A glutamate stands at the start of a strand in a bacterial cytidine deaminase, the last of three acidic residues in a row. Together with a nearby helix, this stretch forms the site addressed by our binder, an antibody Fv. Every structure and outcome here is computed, with each effect judged by comparing modelled interfaces, and nothing is measured.

The target sequence is: MSAKKKKTTTKKTGARAPKKTSAKGSKTDKVDAKLLDRLLEQAITVRENAYAPFSEYRVGAAIATKSGKIYAGCNVENSSYGATICAERGAVMQMIAAGDREPVAMSVVTSDGGSPCGICRQVLAEFVEDMPIVLANLEDESGHVVHLADLLPLAFRLR

The starting antibody is: VH: EVQLVESGAEVKKPGASVKVSCKASGYTDTVSRVTWVRQAPGQGLEWMGWIITKTDVKNYAQRLQGRVTMTTDTSTSTAYMELRSLRSDDTAVYYCARKSLLNVYDPDYNIEPWGQGTLVTVSS VL: DIQMTQSPSSLSASVGDRVTITCRASQSVNKYLNWYQQKPGKAPKLLISAANRLQSGVPSRFSGSGSGTDFTLTISSLQPDDFATYYCQQKRGGQRTFGQGTKLEIK

A model of the two together, with the target as the first chain:
Amino acid sequence: MSAKKKKTTTKKTGARAPKKTSAKGSKTDKVDAKLLDRLLEQAITVRENAYAPFSEYRVGAAIATKSGKIYAGCNVENSSYGATICAERGAVMQMIAAGDREPVAMSVVTSDGGSPCGICRQVLAEFVEDMPIVLANLEDESGHVVHLADLLPLAFRLR
Amino acid sequence: EVQLVESGAEVKKPGASVKVSCKASGYTDTVSRVTWVRQAPGQGLEWMGWIITKTDVKNYAQRLQGRVTMTTDTSTSTAYMELRSLRSDDTAVYYCARKSLLNVYDPDYNIEPWGQGTLVTVSS
Amino acid sequence: DIQMTQSPSSLSASVGDRVTITCRASQSVNKYLNWYQQKPGKAPKLLISAANRLQSGVPSRFSGSGSGTDFTLTISSLQPDDFATYYCQQKRGGQRTFGQGTKLEIK
């Protein structure tokens, strides 16, 4: 059978999976409505520029940081679907290029309210233990707020 | 509570244009879809299109493409629908409806208020 | 465009009756279908979204079912306030279309 090469990963403790403490309200139970409103505005606007000629599935995303700035991205589809860059990763690239590394919230706008793909969940988890993500459906007004820690519990980390 | 108040009734001649306003009051301005629907006398409902406030993203009914323009003014919480090159079969009551996209996190935003309707009469 | 055909165009019923109104799409709209109620001289009111999701404040005697091309609005026990015209509306993709309406009258 295959001999799996064991990567030397950090098994060090010190950073645990996102913890849920008795802190009330503002971290897990309540989303800042003003912030999410701005995130929706930015994600809807950037989504108009999505490059999705094959699937026609246009996605916009916006990410807010502790600095108070918001960065937006839209999907860039490729003929080889595995080479597609998701809107969420586009937003992260803009954030990082600006020198920001501390996201606090994200919006994702689609035609069906879909959640981030597994690759995007892992990319986001590199920078934050947890954050709220607004998933909005532009067409039928459905959607909801999710948390990154629920989308990717026990995220793999090299620390 | 959210209320939508539309502009008053209008009488127009064929070939003219009309611009109907829809002012929102009684709530915090949030990213919202404003939808326009019309109803000719004794007839059913016809979807005209929608616009997303704060963004300028819009979607028009294909039958009206080229004749309709929808805009918003965030500072006054007002949406506008302009219909050009009016014909007699454009005689209708014009309704606006509004729904906040923040309904995704708070069911208190999951309401769809409607305006009272604006009668536009096109006659020669 | 996706055409929506309602049946019947009108019907008469008594308070307490079970009423069923159907809506057929010319092609699949999945679950992207709304039901509206309109009383004379008033704006429409959204009753049901996504084929079967009751809106806030709508009485539980209203229900919706179906997917794809065939949809049903049911009123389990008709009340005096329910005499109105009912419209379905498809929301698949970018173009929305209404059915022609079903007028529900007191018998």

Numbering runs sequentially along each chain, without an antibody scheme. The glutamate is target Glu141, preceded by the loop residues Leu138, Glu139 and Asp140, and the helix carries target Asp37, Glu41, Ile44 and Glu48. Each mutant is made from the best design so far, called the template, and compared with it.

We begin with light-chain G93I in CDR-L3, where the glycine grazes target Glu139. Predicted binding is about the same, and the template stays. Isoleucine finds no steady partner, so its added bulk apparently goes unused.

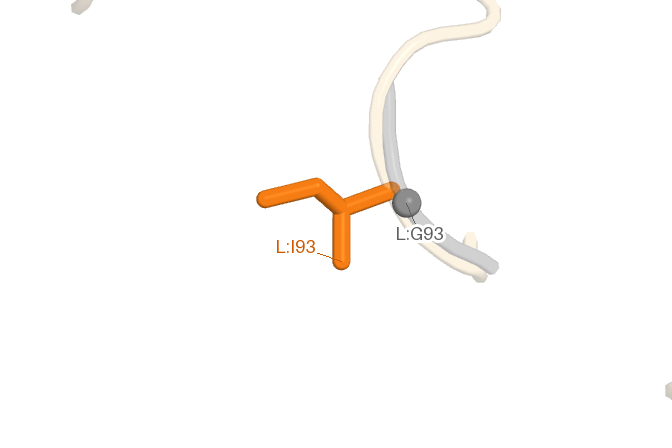
Light-chain G93I, with no target residue near enough to draw; close-ups show the old side chain in gray, the new in orange and target residues in blue. In every panel, a dashed line is a polar contact in that particular model; a bond that most other predictions lack is treated as absent in the text.

Light-chain R53M replaces a CDR-L2 arginine that has no regular contact with the target. The predicted effect is neutral, and the edit is dropped. Methionine makes no lasting contact either, although the pose shifts and light-chain Tyr32 and Lys91 lose interactions with target Asp140.

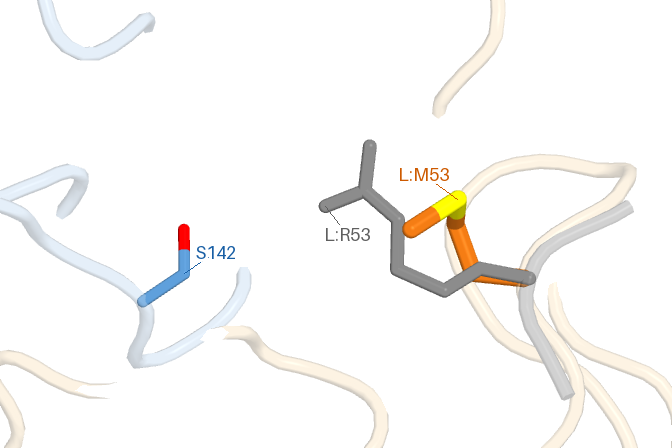
Light-chain R53M, shown with target Ser142.

In CDR-L3, light-chain Lys91 rests against target Asp140 and hydrogen bonds to its backbone. The edit K91R leaves predicted binding essentially unchanged, so lysine stays. Arginine forms a salt bridge with Asp140 and touches target Glu139, while light-chain Tyr32 loses Asp140. Either cation seems to suit this acidic loop.

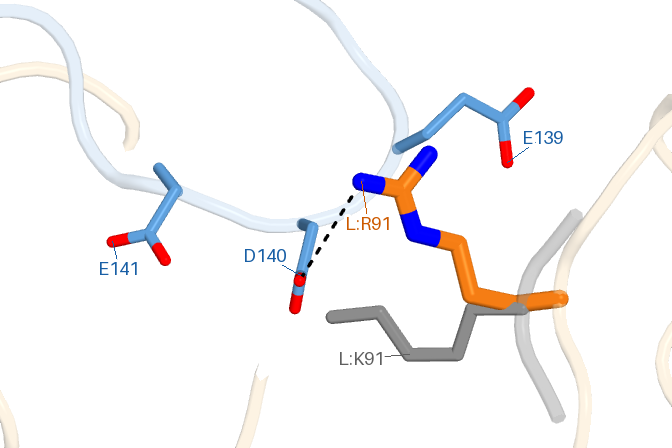
Light-chain K91R beside target Glu139, Asp140 and Glu141.

Next door, light-chain R92H replaces an arginine with no steady target contact. This mutant is predicted to bind more tightly and becomes the template. Histidine only brushes target Glu139, but light-chain Tyr32 gains hydrogen bonds to target Asn137 and the Ser111 backbone, and heavy-chain Val104 reaches target Ser142. Light-chain Lys91 gives up its hydrogen bond to target Asp140. The benefit is probably indirect, arising from how neighboring residues settle.

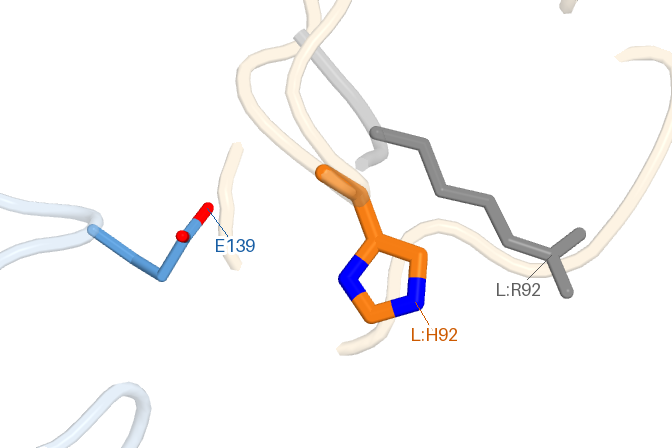
Light-chain R92H near target Glu139.

Light-chain G93N returns to the glycine that skims target Glu139. There is no appreciable predicted effect, and glycine is kept. The backbones of light-chain Asn93 and Gly94 now hydrogen bond to Glu139, but light-chain Tyr32 loses its bond to target Ser111 and heavy-chain Lys99 leaves target Glu141. Gains and losses may cancel.

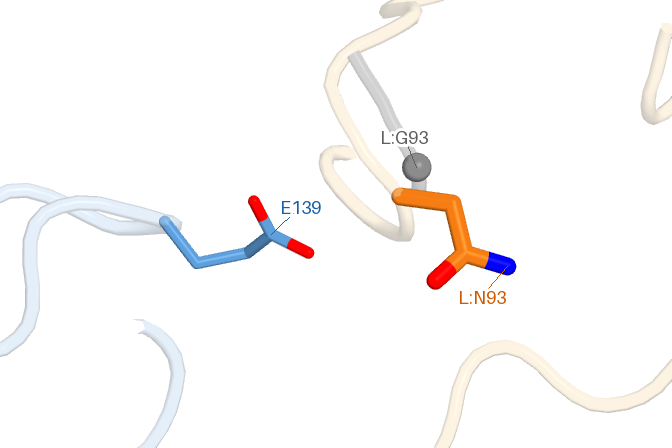
Light-chain G93N near target Glu139.

Heavy-chain T30A shortens a CDR-H1 threonine that makes only glancing contact with target Asp37. The predicted effect is negative, so threonine remains. Alanine touches Asp37 just as lightly, and the losses lie elsewhere, at target Ser111, Glu141 and Ser142. The local contact does not explain the result.

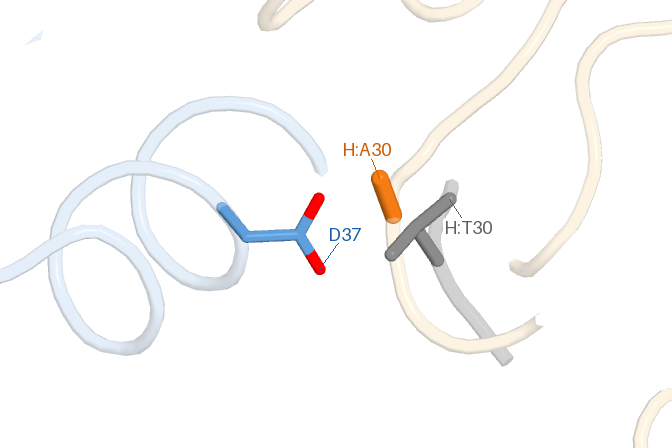
Heavy-chain T30A beside target Asp37.

Heavy-chain Arg33, also in CDR-H1, forms a salt bridge with target Glu141 and a hydrogen bond to the target Leu138 backbone. With R33I, predicted binding holds level, and the template is unchanged. Isoleucine lies against Glu141 but makes neither polar interaction. New packing, including heavy-chain Leu102 against target Leu40, may compensate.

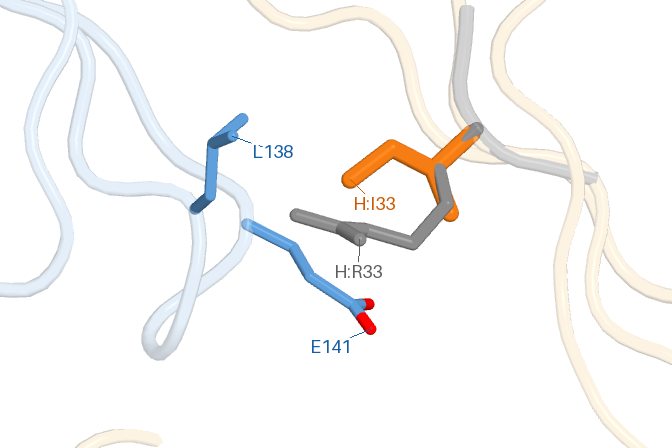
Heavy-chain R33I with target Leu138 and Glu141.

Light-chain H92L exchanges the histidine that brushes target Glu139 for leucine. The mutant is predicted to bind more weakly, and histidine stays. Leucine has no steady contact, light-chain Tyr32 loses its bond to target Asn137, and heavy-chain Ile52 leaves target Leu138. Since histidine outperforms both arginine and leucine, its compact polar ring may help arrange the neighboring loops.

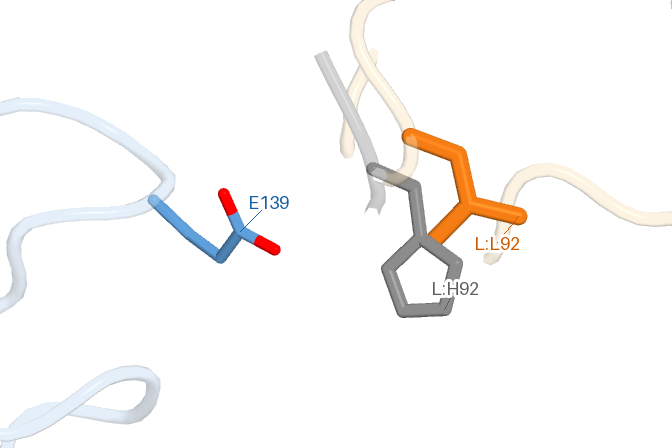
Light-chain H92L near target Glu139.

Heavy-chain T30S removes just a methyl group from the threonine at the edge of target Asp37. Predicted binding weakens, and the edit is discarded. Serine still grazes Asp37, while CDR-H3 gains contacts with target Gly143 and His144 and others disappear at target Ser111, Leu138 and Ser142. Neither alanine nor serine substitutes, which suggests that threonine's branched shape supports the loop.

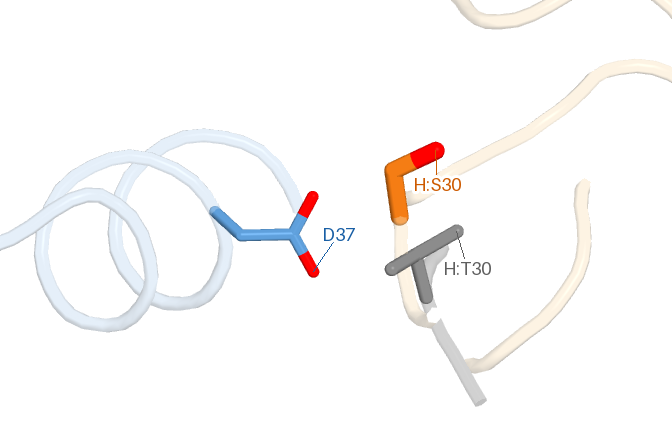
Heavy-chain T30S beside target Asp37.

Heavy-chain R33M offers a long, uncharged side chain in place of the arginine bonded to target Glu141 and Leu138. The prediction shows no real difference, so arginine is retained. Methionine packs against Glu141, light-chain Arg96 picks up a hydrogen bond to the Leu138 backbone, and heavy-chain Leu102 again meets target Leu40. This salt bridge appears replaceable, perhaps because it recovers little more than the cost of stripping water from its charges.

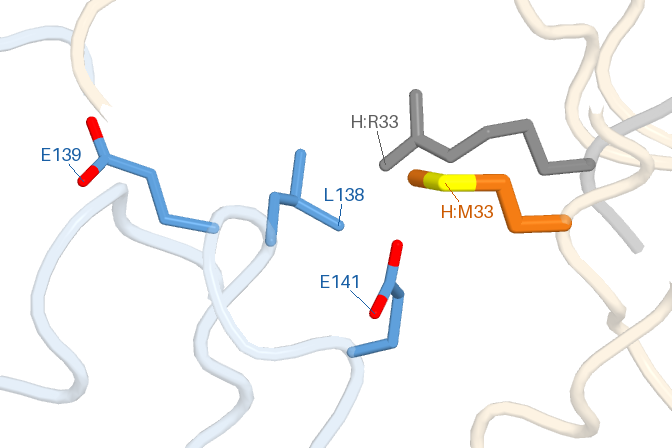
Heavy-chain R33M with target Leu138, Glu139 and Glu141.

In CDR-H2, heavy-chain Val57 sits against target Ile44 and Glu48. For V57R the predicted effect is negative, and valine stays. Arginine forms a salt bridge with Glu48, but loses Ile44 and approaches target Arg47 and Arg58. The pose shifts, breaking the bonds from heavy-chain Val31 and Lys54 to target Asp37. Lost hydrophobic contact and charge repulsion probably outweigh the new pairing.

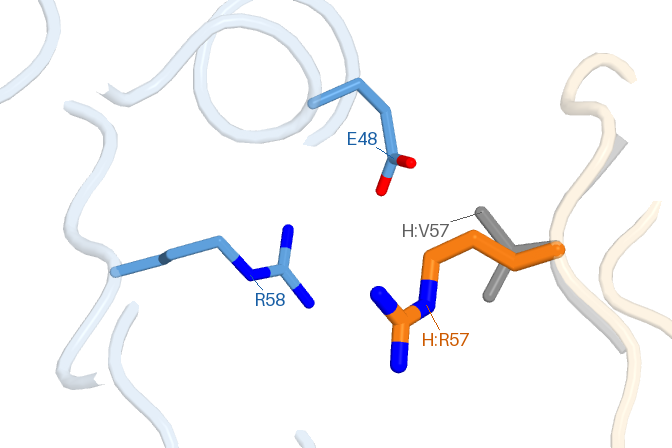
Heavy-chain V57R with target Glu48 and Arg58.

Heavy-chain V104K alters a CDR-H3 valine lying against target Ser142 and Gly143. Weaker binding is predicted, and the template stands. Lysine leaves that strand and scarcely reaches target Val31, while the pose moves and heavy-chain Arg33 and Lys99 lose their hold on target Glu141. A long, charged side chain seems a poor fit where valine nestles close to the strand.

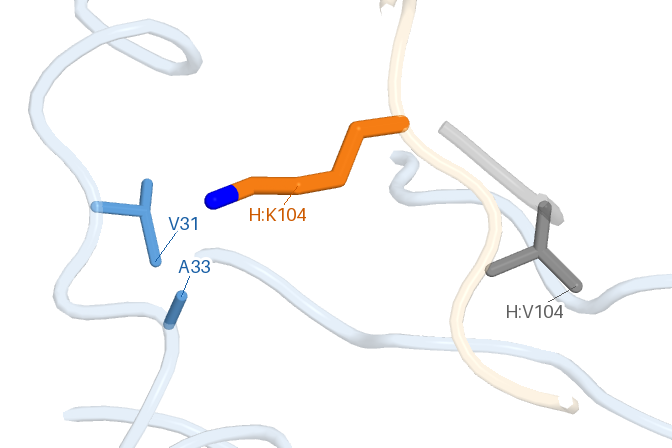
Heavy-chain V104K with target Val31 and Ala33.

Heavy-chain V57L adds one carbon to the valine touching target Ile44 and Glu48. This mutant is predicted to bind more weakly and is set aside. Leucine keeps Glu48 but, like arginine, loses Ile44. Hydrophobicity alone is apparently insufficient, and valine's short, branched shape may be what fits the helix.

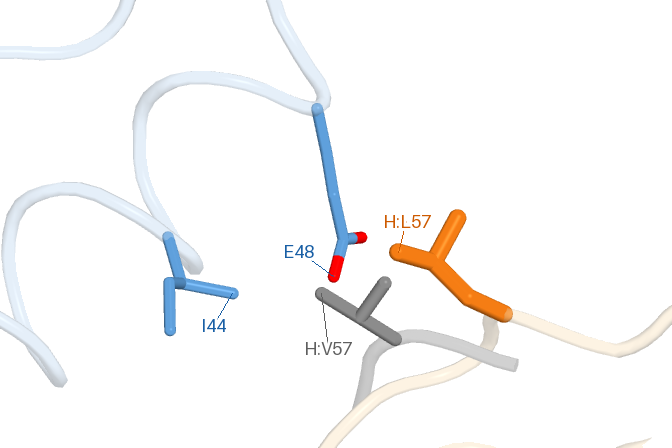
Heavy-chain V57L with target Ile44 and Glu48.

In the template, heavy-chain Tyr105 of CDR-H3 touches target Leu36 and hydrogen bonds to the target Val31 backbone. The edit Y105Q has a positive predicted effect, giving a new template. Glutamine preserves both interactions and also packs against target Lys30, Val31 and Val145. A slimmer, flexible side chain probably settles in better than the rigid ring while still supplying a hydrogen-bonding group.

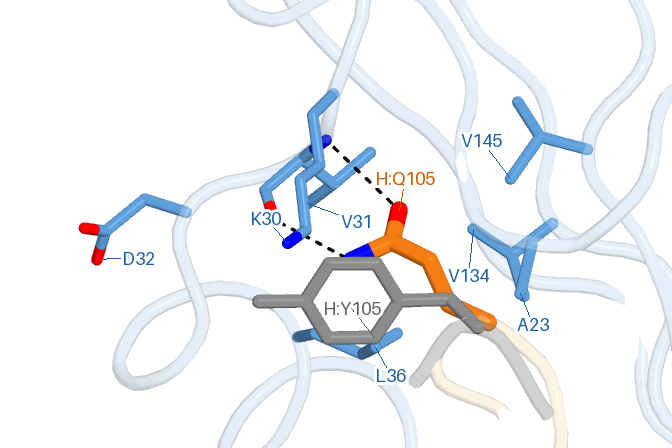
Heavy-chain Y105Q among target residues including Lys30, Val31, Leu36 and Val145.

Heavy-chain L101Y enlarges a CDR-H3 leucine resting on target Glu141. Predicted binding stays much as it was, so leucine is kept. Tyrosine adds contacts with target Ile44 and Leu138, including a hydrogen bond to the Leu138 backbone. However, heavy-chain Val31, Leu102 and Val104 lose packing against target Asp37, Ala33 and Leu40, respectively, which may offset the gain.

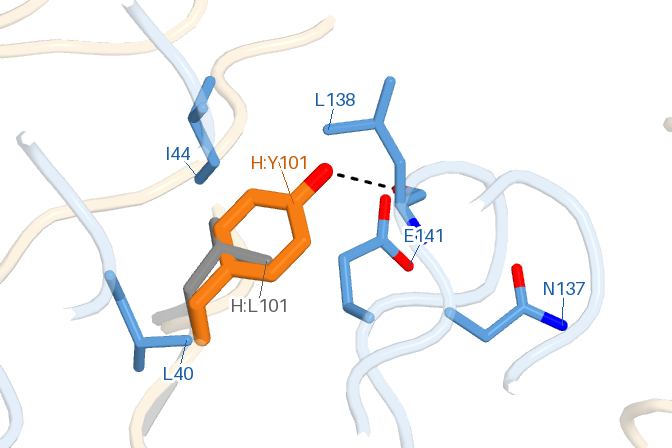
Heavy-chain L101Y among target residues including Ile44, Leu138 and Glu141.

The best design overall carries light-chain R92H and heavy-chain Y105Q. It is predicted to bind far more tightly than the starting antibody, and its interface is modelled with confidence.

Its sequence is: VH: EVQLVESGAEVKKPGASVKVSCKASGYTDTVSRVTWVRQAPGQGLEWMGWIITKTDVKNYAQRLQGRVTMTTDTSTSTAYMELRSLRSDDTAVYYCARKSLLNVQDPDYNIEPWGQGTLVTVSS VL: DIQMTQSPSSLSASVGDRVTITCRASQSVNKYLNWYQQKPGKAPKLLISAANRLQSGVPSRFSGSGSGTDFTLTISSLQPDDFATYYCQQKHGGQRTFGQGTKLEIK

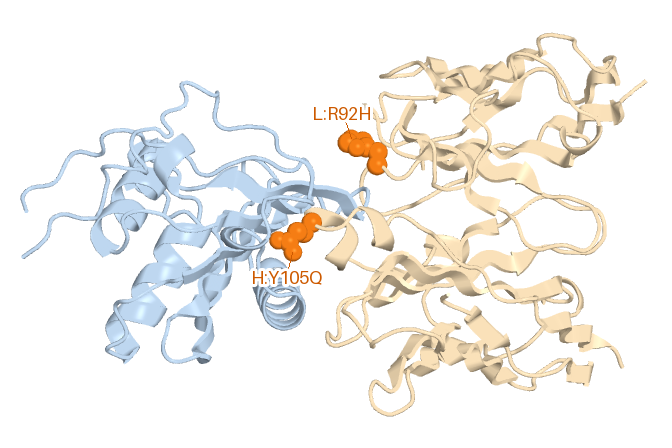
The final complex, with the target in pale blue, the binder in pale orange and the changed side chains as orange spheres.

For this target, the predictions favor polar partners for the acidic loop and closely fitted side chains along the helix and strands. In the final model, heavy-chain Arg33 and light-chain Arg53, Lys91 and Arg96 form salt bridges with target Asp140 or Glu141, and heavy-chain Lys54 pairs with target Asp37. Not every charge is needed, since heavy-chain position 33 also accepts isoleucine or methionine. Light-chain Tyr32 bonds to target Ser111 and Asn137, apparently helped by histidine at light-chain position 92.

Heavy-chain Ile52, Thr55 and Val57 cover target Ile44, while heavy-chain Leu102 lies along the helix and Val104 packs against target Leu40, Val134 and Ala136. Among the residues tried, the predictions favor valine at heavy-chain positions 57 and 104, a flexible polar glutamine at 105 and threonine at 30. They argue against longer side chains at heavy-chain 57, lysine at heavy-chain 104, trimming heavy-chain Thr30 and leucine at light-chain 92. An added salt bridge or hydrogen bond is not enough to raise predicted affinity, so judge each edit by what the whole interface keeps.